Target, a DNA-binding helix-turn-helix protein from [Clostridium] leptum: MKNLFGAILQELRKDHKITQKDLADILGVTSKTISNYETGSQFPDLLIIIKLAEYFDVNMDYLGGRTRISSKWETIEKGLEVNNLNLNLDDLLTLDNEDKKLIISFIKRLRKQKSYPQKNKNSI

Starting nanobody, numbered sequentially along the chain: QVQLQESGGGLVQPGGSLRLSCAASGSGGIMRNVGWYRQPPGKQREWVATILTTGRTYYADSVKGRFAISRDNAKNTVYLQMNDLKPEDTAVYYCNALIGRGGSWGQGTQVTVSS

The predicted pose of the binder on its target:
């Protein structure tokens, strides 16, 4: 089975422009341990995984390779609540399919009219 | 390219204090998680302290209780208050800030603790 965690960790560390030693110092482990995490020779315990998610400011499903969305749920909820918008995600997710389709079509129309910056399309 | 600028370094006697600043210059984005690192003479760079976007802080054991990291989001600036300085704190101090999904390093500021 492919070590998606190790590859994602290495990419996050390189994007952050820190060394394996820098990260090792932060976690209280050795540079060899970080190298082992990145190659898949060793897996961290849950507490280390949580600290990594906090340090890189990503959700844990992203670290595990289960999603391409790295944003924390708190960040998404705050983004929906900005400027008197008080949308509960449960309210949105429990809409029936016809109402969801209506909302999606409205969003697509607004994005076309306002020329918002385009997101990375590889995720759809 | 985002450029970070450290300031506040200098020469100080043992037991003294310094306050370092790290700010993003130009039209750089908001600094998210920010860390201070230092490179003592002839040694590898080592981590000193980190502050998260949430305000949570972490410190290396060697500086715990003497150093305090803080942030002012309105100024997009992070500070390192260094108290009770010791000769072993002599180093070039660097900040690294997560901006967007990538990290950026500053050029460093020299801190020298000498009697």
């Amino acid at each position: 089975m492919k070590n998606l965690f190790g590859a994602i960790l290495q990419e996050l560390r390189k994007d952050h422009k820190i060394t394996q030693k820098d990260l090792a110092d932060i976690l209280g482990v050795t540079s060899k341990t970080i190298s082992n995490y990145e190659t898949g020779s060793q897996f961290p315990d849950l507490l280390i995984i949580i600290k990594l998610a906090e340090y890189f400011d990503v959700n844990m499903d992203y670290l595990g390779g289960r999603t391409r969305i790295s944003s924390k749920w708190e960040t998404i909820e705050k983004g929906l609540e900005v400027n008197n918008l008080n949308l509960n995600l449960d309210d949105l997710l429990t809409l029936d399919n016809e109402d969801k389709k209506l909302i999606i079509s409205f969003i697509k129309r607004l994005r076309k009219q306002k020329s918002y910056p385009q997101k990375n399309k590889n995720s759809i | 390219q985002v450029q970070l600028q450290e300031s506040g370094g200098g020469l100080v006697q043992p037991g003294g204090s310094l306050r370092l600043s790290c700010a993003a210059s130009g039209s750089g984005g908001i600094m998210r998680n920010v860390g201070w690192y230092r490179q003592p003479p002839g040694k590898q760079r080592e981590w000193v302290a980190t502050i998260l976007t949430t305000g949570r802080t972490y410190y290396a054991d060697s500086v715990k209780g003497r150093f305090a990291i803080s942030r002012d989001n309105a100024k997009n600036t992070v500070y390192l208050q260094m108290n009770d300085l010791k000769p072993e704190d002599t180093a070039v101090y660097y900040c690294n800030a997560l901006i967007g999904r990538g990290g950026s390093w500053g050029q460093g500021t020299q801190v020298t603790v000498s009697s």

All structures and binding effects here were computed, not measured, and may be mistaken.

The first design put phenylalanine in place of both Leu52 and Tyr58 in the binder's CDR2, and its predicted affinity was lower. Phe52 lay against target Glu54 and Tyr55, as leucine had. Phe58 rested on target Lys51 but lacked the hydroxyl for tyrosine's hydrogen bond to Glu54. That loss or the extra bulk at 52 may have outweighed new framework hydrogen bonds to target Lys21 and Asp25. The starting nanobody remained the template, the sequence on which the next design was built.

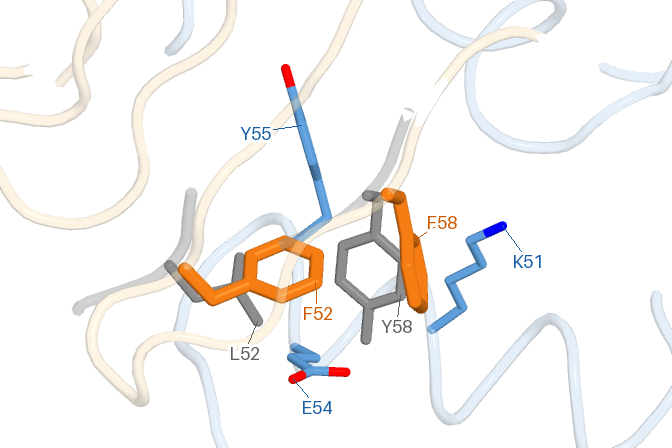
Phe52 and Phe58 near target Lys51, Glu54 and Tyr55, with old side chains gray, new ones orange and target residues blue. In every panel, a dashed line is a polar contact in that particular model; a bond that most other predictions lack is treated as absent in the text.

Phenylalanine in place of Arg32 and Leu98, arginine in place of Tyr58 and tyrosine in place of Asn96 were predicted to impair binding severely. No reliable binding mode emerged. In the template, Arg32 had formed a salt bridge with target Asp57, while Asn96 and Leu98 in CDR3 both met target His16, where two aromatic rings may have been too bulky.

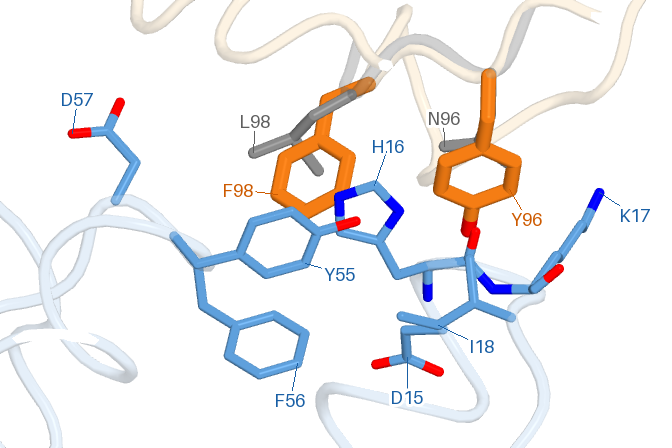
Tyr96 and Phe98 overlaid on the template's pose, near target His16 and Tyr55.

With asparagine in place of Arg32 and Tyr58, valine in place of Leu98 and arginine in place of Gly102, the modelled interface improved. The contacts did not readily explain why. Neither asparagine kept its predecessor's bonds, to target Asp57 and Glu54 respectively, and Arg102 sat near the like charge of target Lys17. Binder Asn33 and Asn96 also lost some hydrogen bonding. Val98 still leaned on target His16, however, and framework Arg45 gained a backbone hydrogen bond to target Lys21. This design became the template.

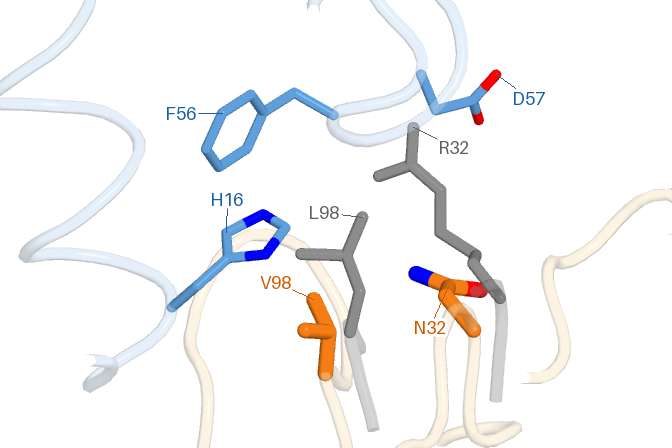
The Val98 and Asn32 substitutions with target His16, Phe56 and Asp57.

A design with proline in place of Asn33 and leucine in place of Val98 was expected to be a much weaker binder, and could not be placed with confidence. Asn33 in CDR1 had hydrogen-bonded to the backbone of target Tyr55. Proline cannot donate such a bond and constrains the loop, making it a likelier cause than leucine, which the starting nanobody had accommodated.

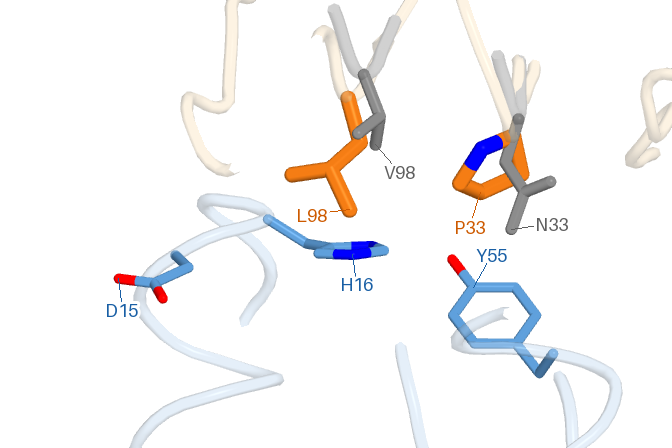
Pro33 and Leu98 overlaid on the template's pose, beside target Asp15, His16 and Tyr55.

Isoleucine in place of Leu52 and aspartate in place of Gly103 were predicted to be highly damaging. The complex became uncertain. Gly103 in CDR3 had made a backbone-to-backbone hydrogen bond with target Asp15, which an added carboxylate might repel. Isoleucine, branching closer to the backbone, might also have fitted target Glu54 and Tyr55 less well.

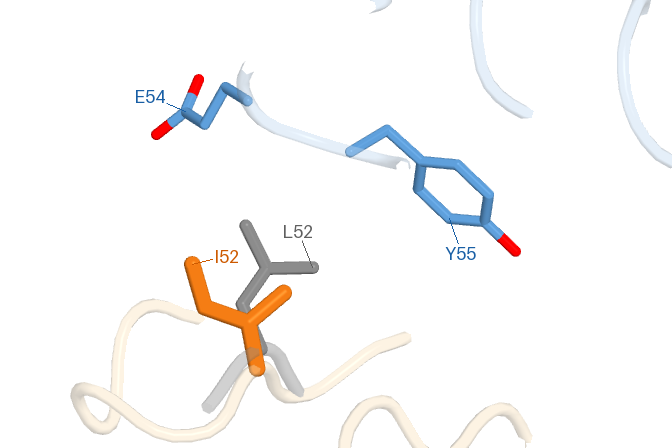
Ile52 on the template's pose, next to target Glu54 and Tyr55.

Predicted affinity was far lower with phenylalanine in place of Asn33, leucine in place of Asn96 and isoleucine in place of both Val98 and Gly103. There was no dependable pose to inspect. The asparagines had bonded to the target backbone at Tyr55 and His16, which hydrocarbon side chains cannot do, and the added bulk may have crowded the site.

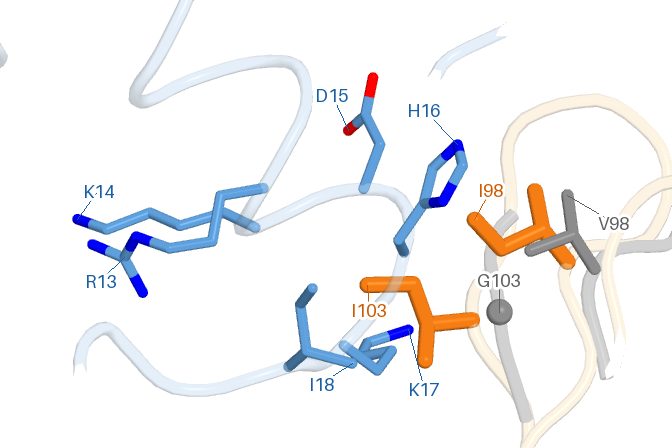
Ile103 and Ile98 on the template's pose, along target Arg13 to Ile18.

Leucine in place of Asn58 and Val98, with proline in place of Arg101, was predicted to impair binding. Leu58 only grazed target Ile26, and Leu98 met target His16 as valine had. Pro101 exchanged arginine's hydrogen bond to target Tyr62 for contact with target Asn120, while framework Gln44 and Arg45 let go of target Lys21. The new contacts apparently did not repay these losses.

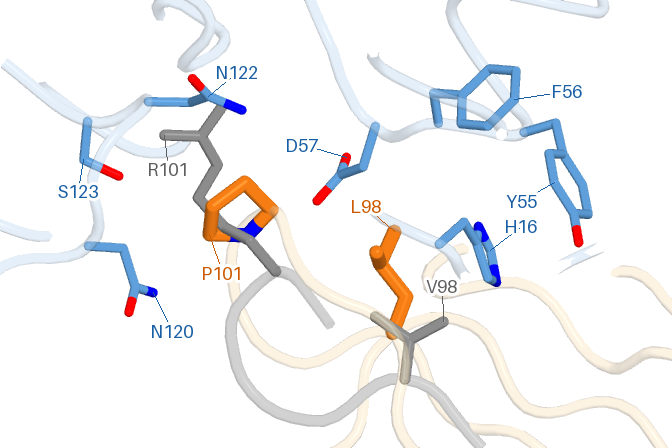
The Pro101 and Leu98 substitutions with target residues including His16 and Asn120.

The modelled interface deteriorated sharply with aspartate in place of both Asn96 and Gly103, leaving no convincing pose. These residues had held the target backbone at His16 and Asp15. Aspartate lacks asparagine's amide donor, and extra negative charge probably suited the surroundings of Asp15 poorly.

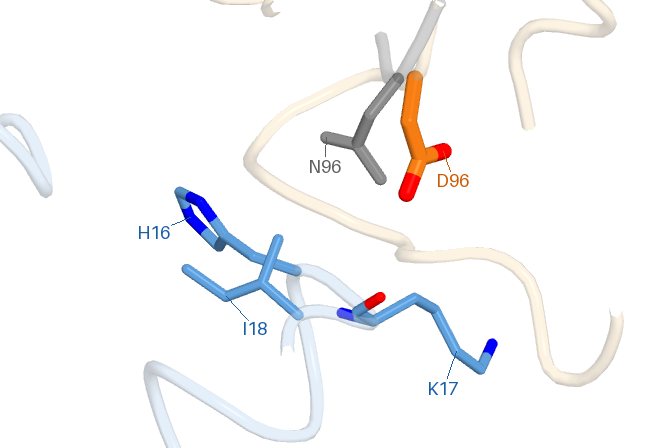
Asp96 on the template's pose, beside target His16, Lys17 and Ile18.

Glycine in place of Arg56 and Arg102, plus asparagine in place of Gly103, was expected to give a far weaker binder. Its position on the target was unresolved. The substitutions removed Arg56's salt bridge to target Glu54 and again altered the glycine bonded to target Asp15. Any relief of repulsion near target Lys17 seemed insufficient to compensate.

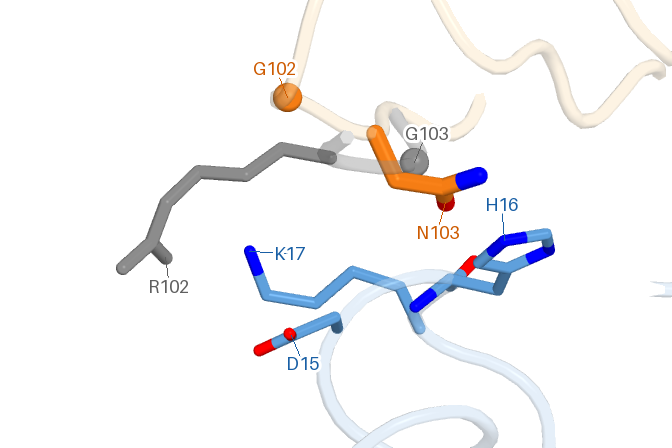
Asn103 and Gly102 on the template's pose, near target Asp15, His16 and Lys17.

Next came arginine in place of Asn32, proline in place of Asn33 and leucine in place of Asn58 and Val98, with much lower predicted affinity. No trustworthy complex was obtained. Restoring the arginine that once paired with target Asp57 did not rescue the Pro33 and Leu98 combination, which again gave up the hydrogen bond to target Tyr55.

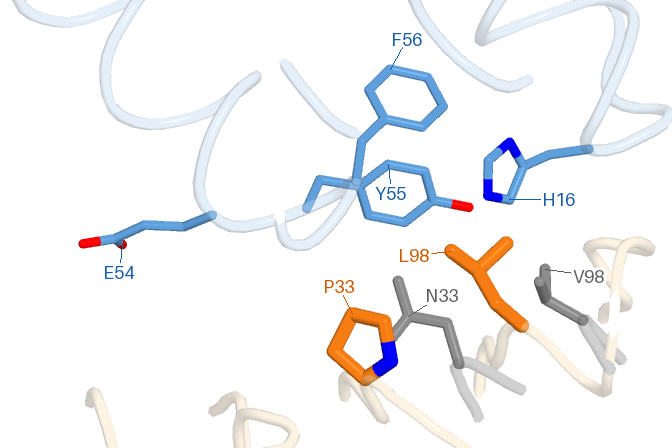
The Pro33 and Leu98 substitutions with target His16, Glu54, Tyr55 and Phe56.

Valine in place of Asn33 and arginine in place of Gly100 were predicted to be advantageous. Val33 packed against target Tyr55 instead of bonding to its backbone, so that hydrogen bond was dispensable. A small hydrophobic residue may suit this spot without proline's rigidity or phenylalanine's size. Arg100 brushed target Asn120, where glycine had made no lasting contact. Their contributions could not be separated, and both entered the template.

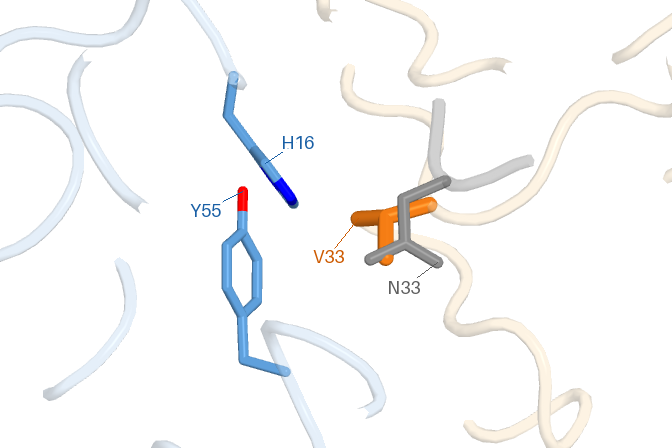
The Val33 substitution beside target His16 and Tyr55.

Leucine in place of Thr50, tryptophan in place of Thr54, tyrosine in place of Arg101 and serine in place of Gly103 were predicted to impair binding greatly. In the template, Thr50 had touched target Tyr55, and Arg101 had hydrogen-bonded to target Ser70. Without a reliable pose the cause was unclear, though even serine may have disturbed the backbone bond between position 103 and target Asp15.

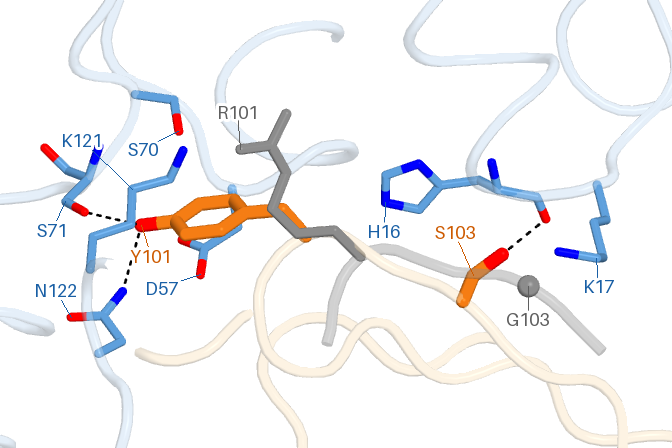
The Tyr101 and Ser103 substitutions with target residues including His16, Lys17 and Ser70.

A much weaker binder was expected from isoleucine in place of Leu52 and Arg102 together with serine in place of Arg101. The design found no clear placement. Arg102 had only skimmed target Asp15, so altered packing at target Glu54 and Tyr55, or the loss of Arg101's reach to target Ser70, seemed more plausible causes.

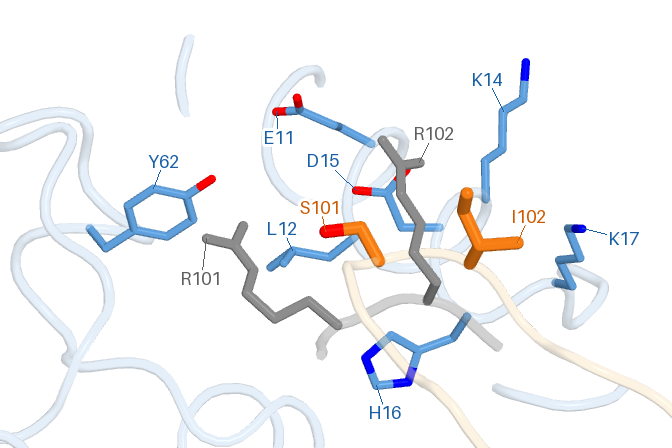
Ser101 and Ile102 on the template's pose, near target Asp15, Lys17 and Tyr62.

Aspartate in place of Thr54, lysine in place of Arg56 and Arg101, and histidine in place of Arg102 were predicted to be severely damaging. The new contacts could not be established. Binder Asp54 would have brought negative charge close to target Glu54, and lysine, though still positive, may not have reproduced the arginines' bonds to target Glu54 and Ser70.

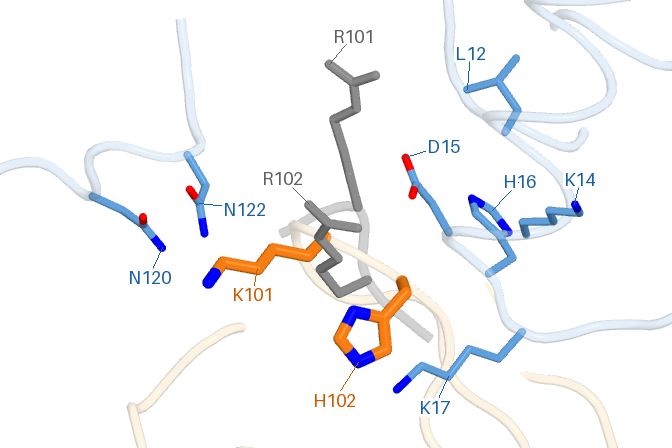
Lys101 and His102 on the template's pose, near target Asp15, His16 and Asn120.

Asparagine in place of Thr50 and serine in place of Thr54 were predicted to be tolerated, with essentially no change overall. Asn50 traded threonine's packing on target Tyr55 for light contact with target Ile26 and Tyr55, while Ser54 stayed at the fringe of target Glu54. Framework Trp47 gained a backbone hydrogen bond to target Asp25, perhaps offsetting the looser fit. The template was left unchanged.

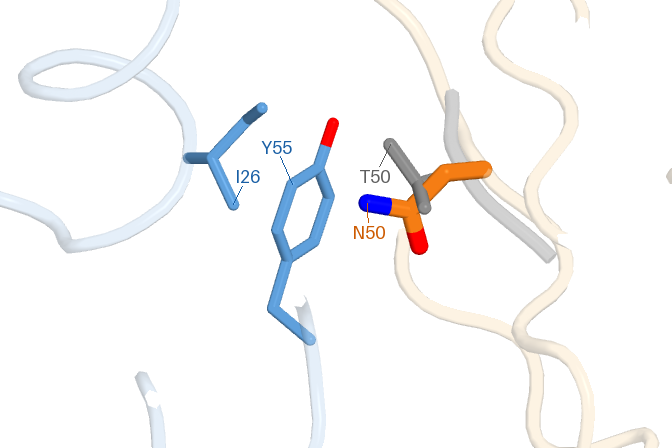
The Asn50 substitution with target Ile26 and Tyr55.

With arginine in place of Thr53, leucine in place of Thr54 and aspartate in place of Gly103, predicted affinity fell steeply. No binding mode was well supported. The threonines had lain by target Asp57 and Glu54, but suspicion fell mainly on Asp103, which again set an acid at the position facing target Asp15.

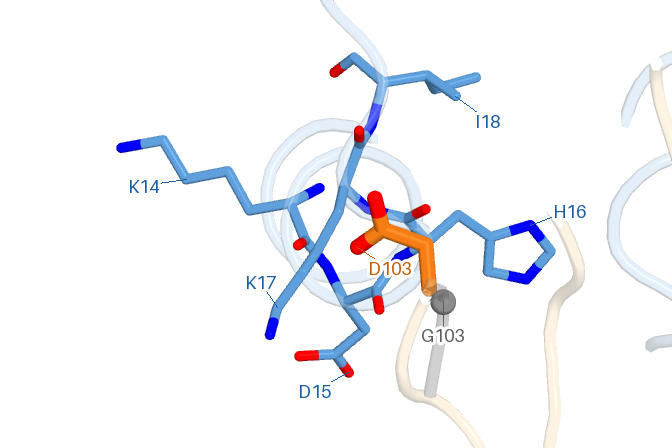
Asp103 on the template's pose, along target Lys14 to Ile18.

Arginine in place of Leu52, valine in place of Asn96 and lysine in place of Arg102 made the modelled interface deteriorate drastically, and the pose became doubtful. Valine's side chain could not replace Asn96's hydrogen bond to the backbone of target His16. A long, charged arginine may also have fitted poorly where leucine had covered target Glu54 and Tyr55.

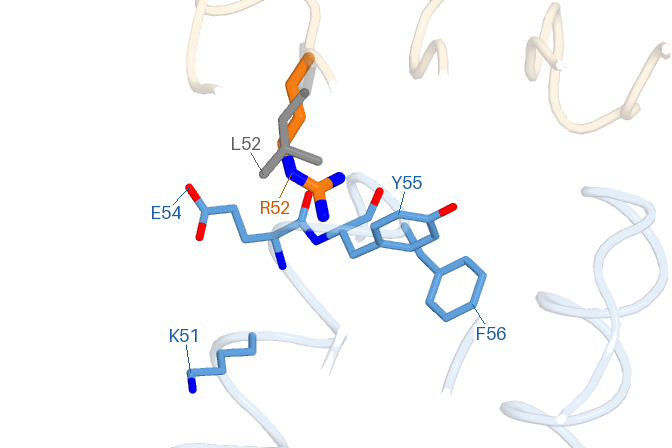
Arg52 on the template's pose, among target Lys51, Glu54, Tyr55 and Phe56.

Asparagine in place of Thr50, arginine in place of Thr53 and serine in place of Arg56 were predicted to improve binding. Arg53 formed a salt bridge with target Asp57, which threonine had merely rested against, and binder Asn32 now hydrogen-bonded to the same aspartate. Ser56 gave up the salt bridge to target Glu54. Asn50 again made only light contact, and Trp47 again bonded to target Asp25. Since Asn50 had appeared in a neutral design, the gain plausibly came from engaging Asp57, although no design isolated it. All three substitutions joined the template.

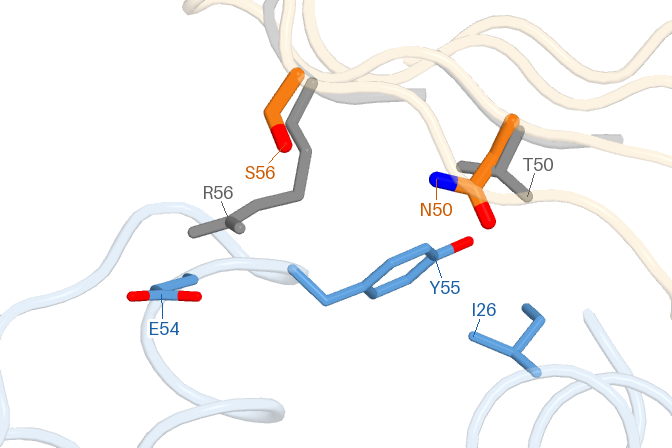
The Asn50 and Ser56 substitutions with target Ile26, Glu54 and Tyr55.

Phenylalanine in place of Gly28 and leucine in place of Arg101 were expected to yield a weaker binder. Position 28 had no persistent target contact before or after. Leu101 grazed target Asp15 and His16, as arginine had in this template, and also target Asn120. These contacts did not explain the decline, though exposed hydrophobic side chains may have been unfavorable.

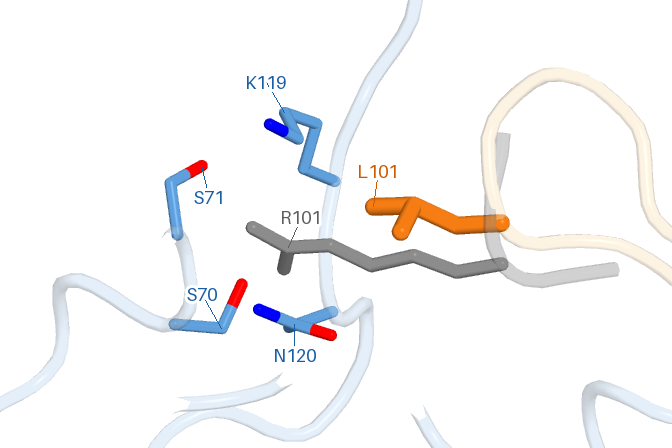
The Leu101 substitution with target Ser70, Ser71, Lys119 and Asn120.

The best design was therefore the template carrying Asn32, Val33, Asn50, Arg53, Ser56, Asn58, Val98, Arg100 and Arg102. Its interface was modelled with confidence, and it was expected to be a far stronger binder than the starting nanobody.

Final sequence: QVQLQESGGGLVQPGGSLRLSCAASGSGGIMNVVGWYRQPPGKQREWVANILRTGSTNYADSVKGRFAISRDNAKNTVYLQMNDLKPEDTAVYYCNAVIRRRGSWGQGTQVTVSS

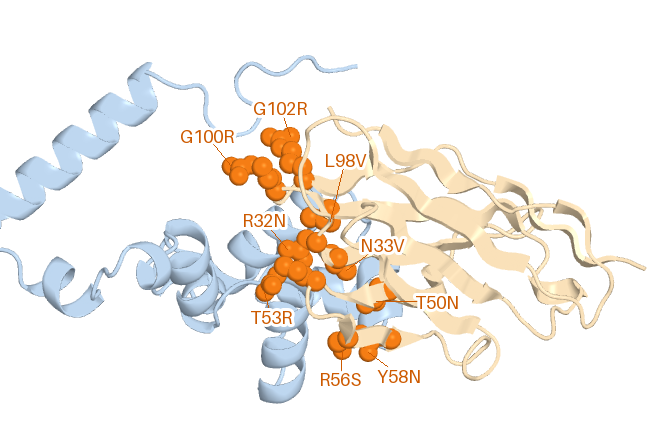
The final complex, with the target pale blue, the binder pale orange and side chains that differ from the start as orange spheres.

Overall, the predictions favored a binder that engaged three patches of the target. Along target Asp15 to Lys17, they favored hydrogen bonds to the backbone from the binder's Asn96, Gly103 and Trp105, with a compact valine at 98 against His16. Around target Glu54 to Asp57, they favored modest aliphatic side chains, Val33 and Leu52, on Tyr55, with positive Arg53 and polar Asn32 at Asp57. Bonds to Glu54 from binder positions 56 and 58 were expendable. Target Lys21, Asp22, Asp25 and Ile26 were held by the framework's aromatic Tyr37 and Trp47, polar Gln44 and positive Arg45, none of which was varied.

The predictions argued against proline at binder position 33 and against replacing Gly103, Asn96, Leu52 or Arg101. Every design that did so fared worse, although each carried other substitutions too, so the blame on any single position remained an inference.